Designing a minibinder for a DUF1934 domain-containing protein from Sporomusaceae

Target sequence: MIDIVITIIGTQKDEKGEESRIECTTKGRYYERNNIRYIVYKDSEISGIEGVTTMLKVYDRHVVLVRTGSVDHKQEFLLGEKSYSMYHTPYGTMQMSILTNSLNMALTSTIGTITIEYELEINGQWQSANTLSISIQEESISGH

Starting binder: SKREEVVRPAKLILLIFAAEKGEFYAALNREEYDELVDARFEFVKEEARKIDPDISDEEIREILREAMRELRKELKQ

The two are predicted to dock like this:
Amino acid sequence: MIDIVITIIGTQKDEKGEESRIECTTKGRYYERNNIRYIVYKDSEISGIEGVTTMLKVYDRHVVLVRTGSVDHKQEFLLGEKSYSMYHTPYGTMQMSILTNSLNMALTSTIGTITIEYELEINGQWQSANTLSISIQEESISGH
Amino acid sequence: SKREEVVRPAKLILLIFAAEKGEFYAALNREEYDELVDARFEFVKEEARKIDPDISDEEIREILREAMRELRKELKQ
Repeated sequence: MIDIVITIIGTQKDEKGEESRIECTTKGRYYERNNIRYIVYKDSEISGIEGVTTMLKVYDRHVVLVRTGSVDHKQEFLLGEKSYSMYHTPYGTMQMSILTNSLNMALTSTIGTITIEYELEINGQWQSANTLSISIQEESISGH
Repeated sequence: SKREEVVRPAKLILLIFAAEKGEFYAALNREEYDELVDARFEFVKEEARKIDPDISDEEIREILREAMRELRKELKQ
């Protein structure tokens, strides 16, 4: 496992055209196993929810985002496809779907950027057009 | 009670939106706060009326406001 610095930029545009943006920098862990890249970090700086861990599994042509803790959710980002999933929370479950419009993966070992553009539906209702950008680099040892 | 049973789906909706859209923890003025309640009302309305067919729209909004306050307390430091 390698210690990394992760910069996450999320944007959302709703049906009224109103945009929101979240940017945070956090520490995480990187590892590779069976040709899959894993990026692990705590989600509190993005969502504000304590006790949620996010794992990003980066495959050759798709990405899986797994959240565990206060919520449990597995999102698959398959370019050009609608993917259904279930949110599990202490208060119940809800169906979600994601249509992935763009998937750009430019990772070289422990450095690079993944950018995902997708449309979000919750309980069958369209919510927003989203962008998720995740940039990683190895944590600096000297000079910082 | 029927009110307490509606709080649960209200918290479900608010938590999912916080996780996916980050809206829950932003500092909000009163107008933004009311807009968030209105936006989540539609998701809660159908579930609330399955539990209590006679529940009013204003009572659902009051439950959403209460659930939001409780979740911020439960999920923050």

All structures and outcomes here are computed rather than measured, with each verdict resting on how a predicted interface scores.

What does the binder mutant p.Lys11Tyr/p.Leu15Trp/p.Ala19Asn do? In helix 1 of the starting design, our first template, Lys11 touches target Tyr91, Leu15 sits among target Ile49, Val71, Thr89 and Tyr91, and Ala19 meets target Tyr87.

Prediction: It scores far below the template, and no reliable complex emerges. The larger side chains may crowd the interface, but none can be blamed individually.

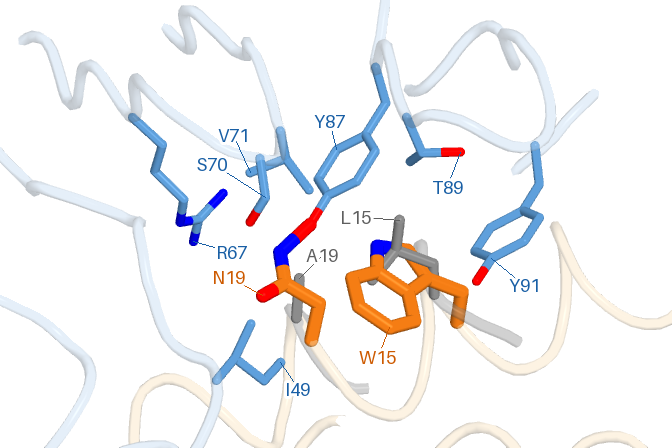
Substitutions p.Leu15Trp/p.Ala19Asn near target Ile49, Tyr87 and Tyr91, with old side chains gray, new ones orange and target residues blue. Here and below, any dashes link polar atoms that lie close in one sampled model; a bond that most other predictions lack is treated as absent in the text.

What if p.Glu20Asp shortens an acid in helix 1? Binder Glu20 forms a salt bridge with target Arg67, hydrogen-bonds to Tyr87, touches Met96 and makes a backbone hydrogen bond to Gln12.

Prediction: The substitution is strongly deleterious in silico, leaving the binder's placement uncertain. Aspartate keeps the charge but probably cannot reach the same partners.

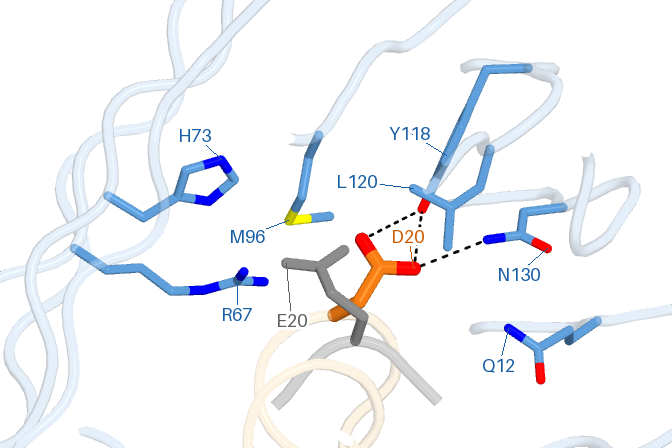
Substitution p.Glu20Asp near target Gln12, Arg67 and Met96.

How does p.Leu12Ala/p.Ala39Arg/p.Glu46Val fare? Binder Leu12, in helix 1, lies against target Thr89 and Tyr91 through Met94, while binder Ala39 and Glu46, in helix 2, make no lasting contact.

Prediction: This mutant scores far above the template and replaces it. Ala12 still meets target Tyr91 and Met94, Val46 reaches target Gln125, and Arg39 only grazes the surface. Binder Ile13, Ile16 and Phe17 gain target Ile122, Thr89 and Leu120, respectively, although some other contacts go. A smaller residue 12 may let the helix settle closer, but its effect is not isolated.

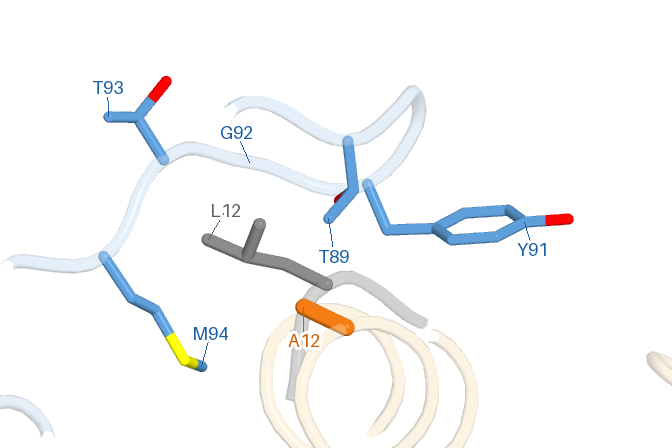
Substitution p.Leu12Ala near target Thr89, Tyr91 and Met94.

What follows from p.Pro9Ser/p.Lys11Glu/p.Glu35Asp? In helix 1, Pro9 brushes target Met94 and Lys11 leans on target Tyr91; Glu35 in helix 2 has no consistent partner.

Prediction: The mutant underperforms badly in silico. The new residues keep much the same contacts, yet binder Ala12, Ile13 and Phe17 lose target Met94, Ile122 and Leu120, respectively, suggesting that the helix shifts.

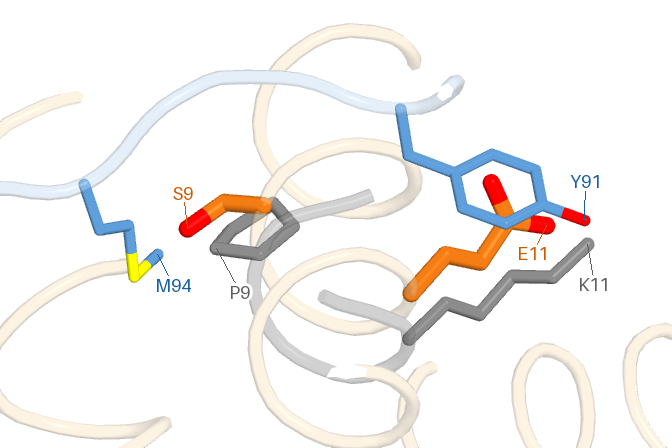
Substitutions p.Pro9Ser/p.Lys11Glu beside target Tyr91 and Met94.

Where does p.Ile13Met/p.Phe17Lys/p.Phe43Leu rank? Binder Ile13 and Phe17 in helix 1 and Phe43 in helix 2 converge on target Ile122, and between them also cover target Met94, Leu120, Asn123, Gln125 and Gln127.

Prediction: It scores far below the template, without a dependable bound arrangement. A charged lysine in this largely hydrophobic cluster is a plausible cause, though the other substitutions may contribute.

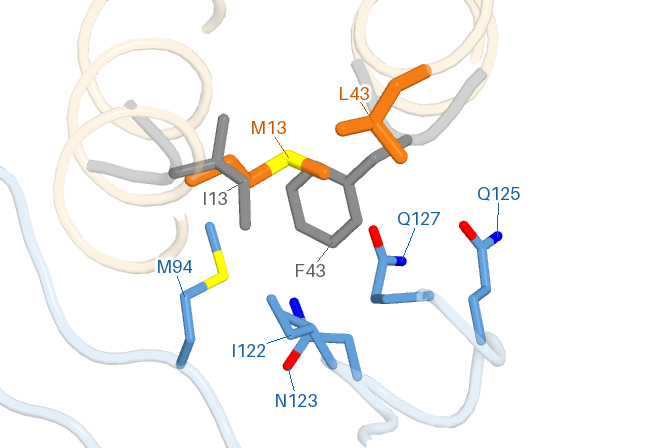
Substitutions p.Ile13Met/p.Phe43Leu near target Met94, Ile122 and Gln125.

What happens with p.Arg8Met/p.Lys11Arg/p.Glu20Asp, all in helix 1? Binder Arg8 and Lys11 rest against target Tyr91, while binder Glu20 pairs with target Arg67 and Tyr87.

Prediction: The combination is predicted to be highly deleterious, and the binder cannot be placed reliably. Asp20 was damaging alone on the earlier template and may suffice to explain this.

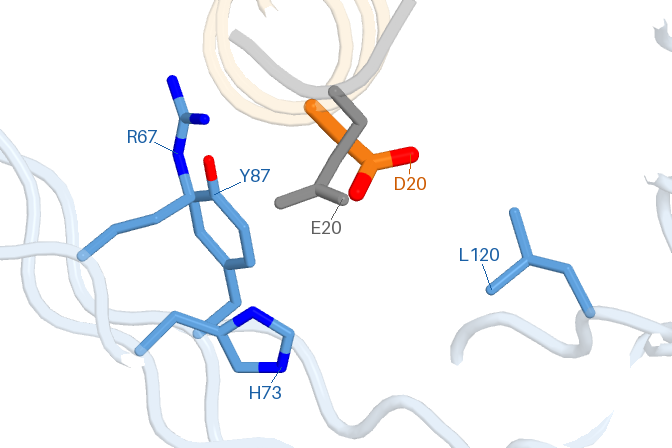
Substitution p.Glu20Asp beside target Arg67, His73 and Tyr87.

And p.Arg8Ile alone? Binder Arg8, early in helix 1, lies against the ring of target Tyr91.

Prediction: This mutant scores far below the template. Ile8 still touches that tyrosine, and binder Arg40 gains a hydrogen bond to target Gln12, but binder Glu23 loses its own and binder Phe43 leaves target Asn123. A long, flexible cation may suit the ring better, although the contacts hardly explain so large a drop.

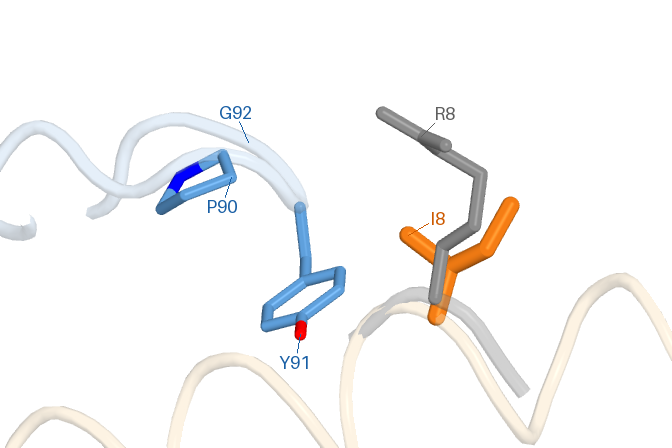
Substitution p.Arg8Ile near target Pro90, Tyr91 and Gly92.

What does an aromatic ring do in p.Glu20Phe? The binder's glutamate holds a salt bridge to target Arg67 and a hydrogen bond to target Tyr87.

Prediction: The mutant underperforms severely in silico, yielding no trustworthy complex. Phenylalanine has no carboxylate, so this result and the aspartate result suggest that both polar chemistry and reach matter.

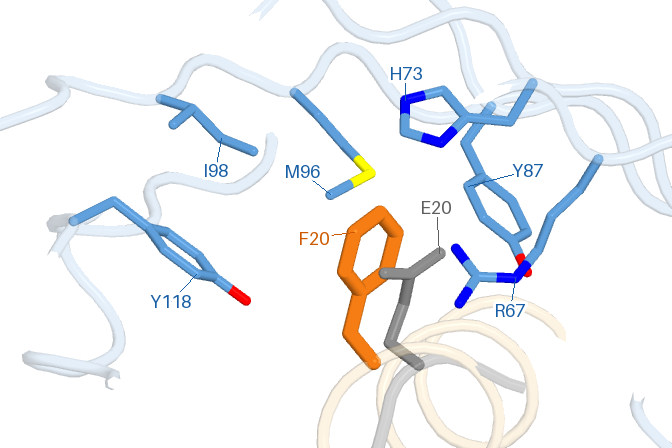
Substitution p.Glu20Phe among target Arg67, Tyr87 and Met96.

How does p.Leu15Val/p.Phe17Asn/p.Glu23Phe compare? Binder Leu15 occupies the patch around target Ile49 and Val71, Phe17 covers target Leu120, Ile122 and Gln127, and Glu23, in the loop after helix 1, hydrogen-bonds to target Gln12.

Prediction: It scores far below the template, and its position on the target is unresolved. Reduced hydrophobic coverage and a missing hydrogen bond could both contribute.

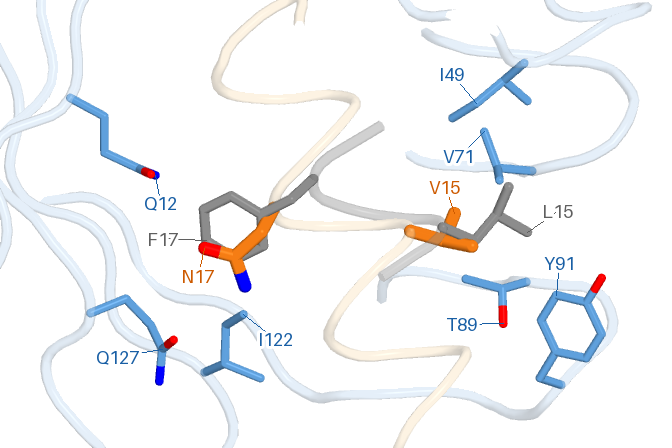
Substitutions p.Leu15Val/p.Phe17Asn near target Ile49, Val71 and Ile122.

What is the effect of p.Leu15Tyr? This helix 1 leucine nestles against target Ile49, Val71, Thr89 and Tyr91.

Prediction: The substitution is deleterious in silico. Tyr15 keeps those neighbors and adds target Pro90. Despite gains elsewhere, binder Ile13 loses target Met94, Ala18 loses target Ile49, and Lys21 loses its hydrogen bond to target Tyr118. On this template, accommodating the ring may nudge the helix.

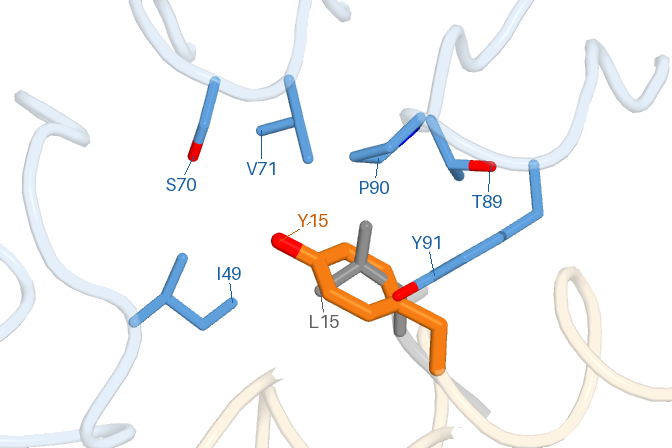
Substitution p.Leu15Tyr among target Ile49, Pro90 and Tyr91.

What comes of p.Arg8Gly/p.Ala12Val/p.Glu47Tyr? Binder Arg8 and Ala12 touch target Tyr91, Ala12 also meets target Met94, and Glu47 in helix 2 hydrogen-bonds to target Gln125.

Prediction: The mutant scores far below the template. Gly8 only skims target Tyr91, Val12 adds target Gly92, and Tyr47 trades the hydrogen bond for contact with target Met94. The contacts that binder Ile13, Ile16 and Phe17 gained when Ala12 arrived disappear, which fits a preference for a small residue 12 without proving it.

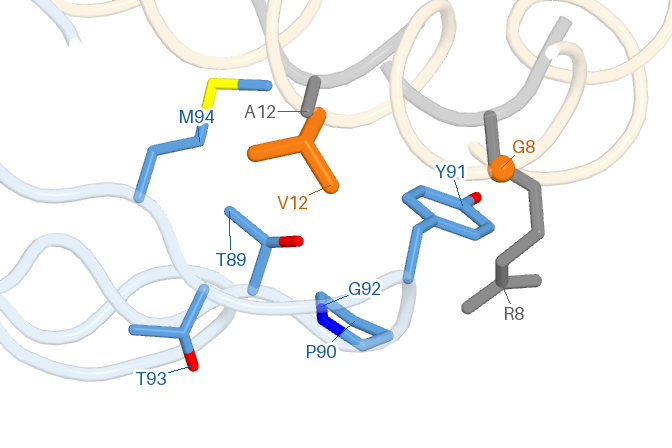
Substitutions p.Arg8Gly/p.Ala12Val near target Tyr91, Gly92 and Met94.

How does the interface respond to p.Ile16Tyr? Binder Ile16, in helix 1, contacts Tyr87, Thr89 and Met94 on the target's strands.

Prediction: The mutant underperforms in silico. Tyr16 gives up target Thr89 and reaches Met96, Leu120 and Ile122, while binder Ile13 and Phe17 lose hydrophobic contacts. The ring seems to displace its own neighbors.

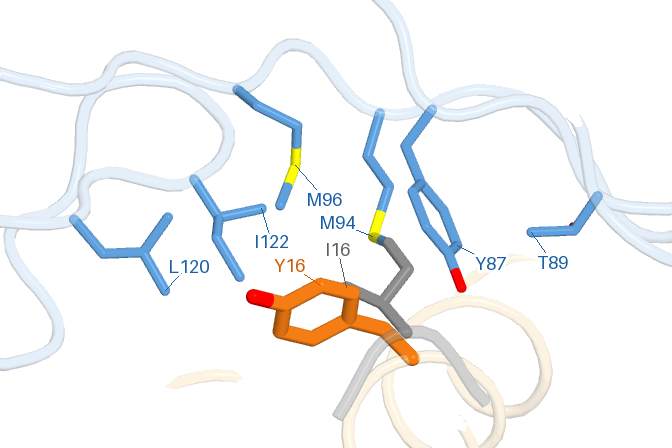
Substitution p.Ile16Tyr among target Tyr87, Met94, Leu120 and Ile122.

What about p.Arg8Gly/p.Glu23Tyr/p.Arg40Thr? Binder Arg8 touches target Tyr91, loop residue Glu23 hydrogen-bonds to target Gln12, and Arg40 in helix 2 just reaches target Gln127.

Prediction: The set is predicted to be strongly deleterious, with no convincing docked structure. Glycine removes a contacting side chain and may destabilize helix 1, but its share of the effect is unknown.

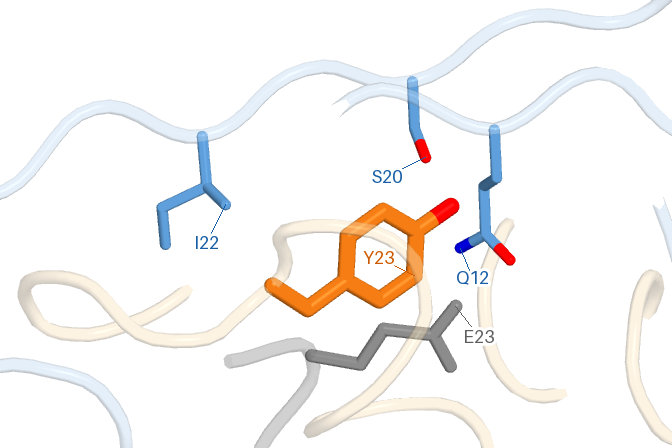
Substitution p.Glu23Tyr, laid onto the template's pose, near target Gln12, Ser20 and Ile22.

How does p.Lys11Met/p.Ala19Tyr/p.Tyr25Phe score? Binder Lys11 meets target Tyr91, Ala19 lightly contacts the area around target Ile49, and loop residue Tyr25 grazes target Ser47.

Prediction: It is neutral in silico and is not carried forward. Met11 keeps target Tyr91, Phe25 has no stable partner, and Tyr19 spreads over target Asp43, Ser47, Ile49, Val52 and Val71. Binder Leu15 and Ala18 lose target Ile49, so gains and losses may cancel.

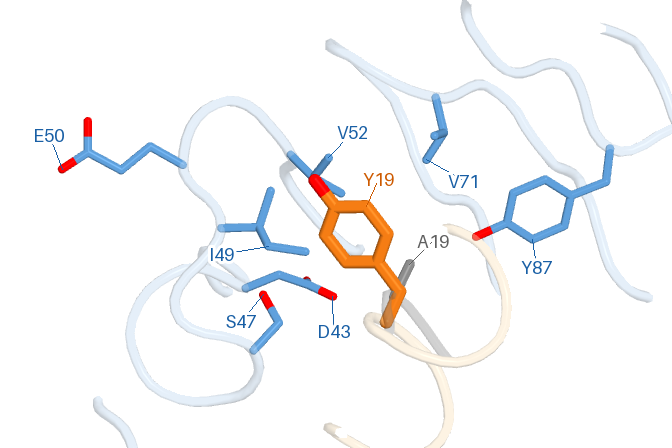
Substitution p.Ala19Tyr near target Asp43, Ile49 and Val52.

What does p.Leu15Tyr/p.Glu42Asn/p.Phe43Leu change? Binder Leu15 sits by target Ile49 and Tyr91. In helix 2, Glu42 brushes target Glu15 and Gln125, and Phe43 covers target Met94, Ile122, Asn123 and Gln125.

Prediction: The mutant scores about level with the template, which stays. Tyr15 adds target Ser70 and Pro90, Asn42 makes no lasting contact, and Leu43 retains target Ile122 and Gln125. The contacts do not explain why tyrosine's earlier cost is absent.

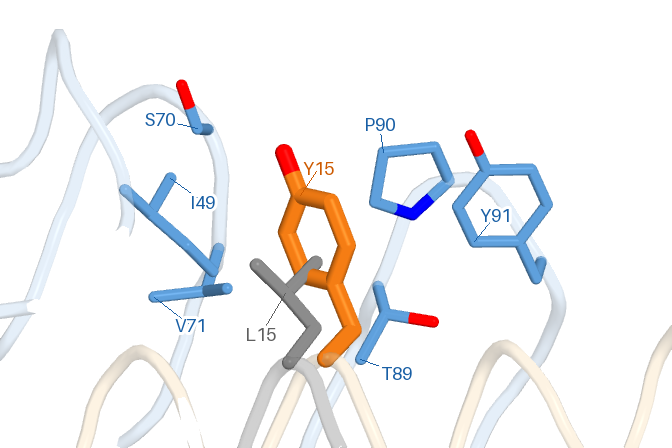
Substitution p.Leu15Tyr beside target Ser70, Val71 and Pro90.

What happens with p.Phe24Asn? Binder Phe24, in the loop after helix 1, makes only glancing contact with target Ser47.

Prediction: This mutant outperforms the template in silico and takes its place. Asn24 settles against target Gly48, binder Leu15 gains target Pro90, and binder Ala18 loses target Ile49. A smaller, polar side chain may fit this target loop better than a little-used ring.

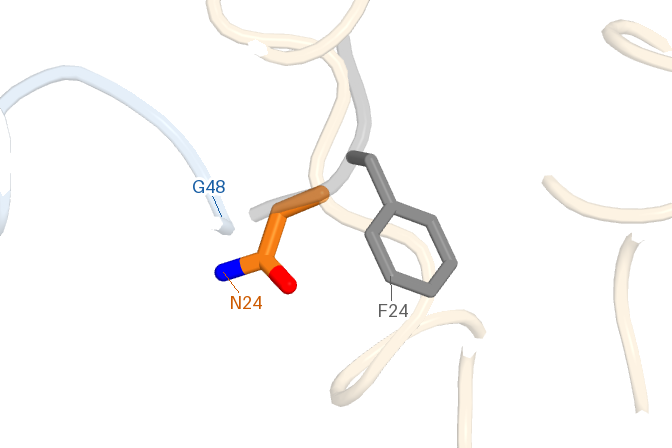
Substitution p.Phe24Asn beside target Gly48.

How does p.Leu15Tyr behave with Asn24 in the binder? Leu15 now touches target Ile49, Val71, Thr89, Pro90 and Tyr91.

Prediction: It is predicted to be neutral, and leucine stays. Tyrosine has the same partners, so its extra bulk apparently adds nothing. The same substitution can score differently on different templates.

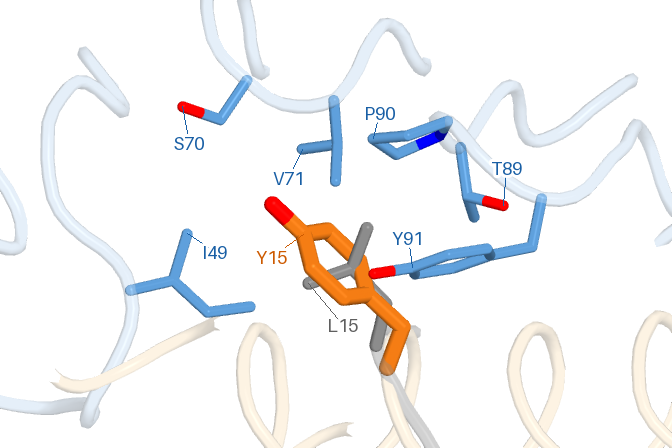
Substitution p.Leu15Tyr near target Ile49, Thr89 and Tyr91.

Where does p.Pro9Met/p.Leu15Tyr/p.Glu20Gln land? Binder Pro9 skims target Met94, Leu15 fills the patch by target Ile49 and Tyr91, and Glu20 engages target Arg67 and Tyr87.

Prediction: It scores far below the template. Met9 lies against target Met94, Tyr15 hydrogen-bonds to target Ser70, and Gln20 to target Arg67, Gln75 and Tyr118. However, the salt bridge and the hydrogen bond to target Tyr87 are gone. With Tyr15 neutral alone, the lost charge is a likely cause, although Met9 may contribute.

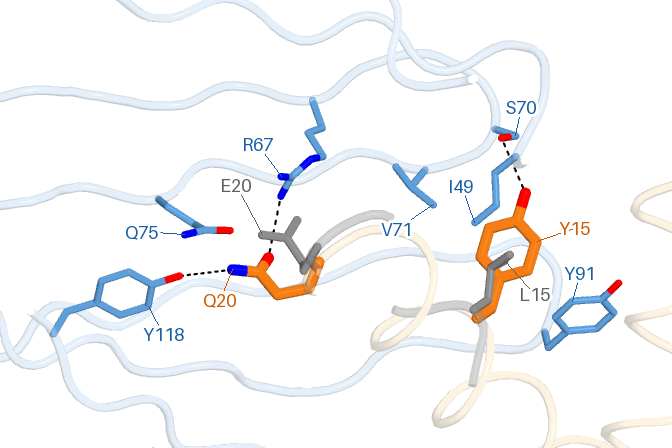
Substitutions p.Leu15Tyr/p.Glu20Gln near target Arg67, Ser70, Gln75 and Tyr118.

The best design carries p.Leu12Ala/p.Phe24Asn/p.Ala39Arg/p.Glu46Val, scores far above the start and has a confidently predicted interface.

Final binder: SKREEVVRPAKAILLIFAAEKGENYAALNREEYDELVDRRFEFVKVEARKIDPDISDEEIREILREAMRELRKELKQ

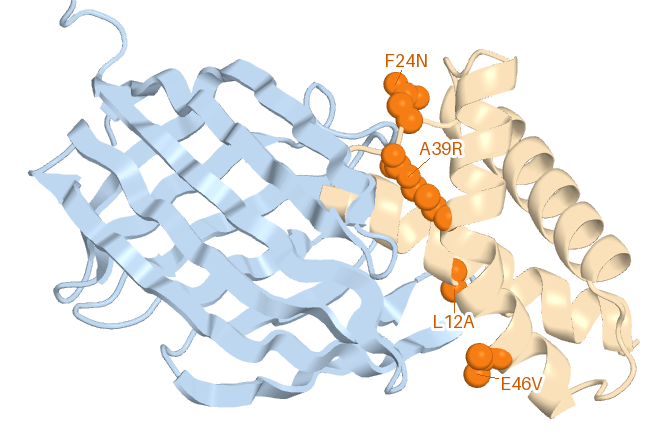
The final complex, with the target pale blue, the binder pale orange and side chains that differ from the start as orange spheres.

The predictions favor an interface carried by binder helix 1. Position 20 calls for glutamate, whose charge and length suit target Arg67 and Tyr87. Hydrophobic Ile13, Leu15, Ile16 and Phe17 cover the target's Ile49, Val71, Met94, Leu120 and Ile122, while binder Arg8 and a small Ala12 flank target Tyr91. Binder Phe43 and Val46 add support near target Gln125, and polar Asn24 suits the target loop at Gly48. The evidence for Ala12, Arg39 and Val46 in the binder is joint.

The predictions argue against shortening or neutralizing binder Glu20, replacing Arg8, or enlarging Ile16 to tyrosine, and more tentatively against polar residues at position 17. Tyrosine at position 15 is at best neutral: added contacts seem to offer little when they disturb those already in place.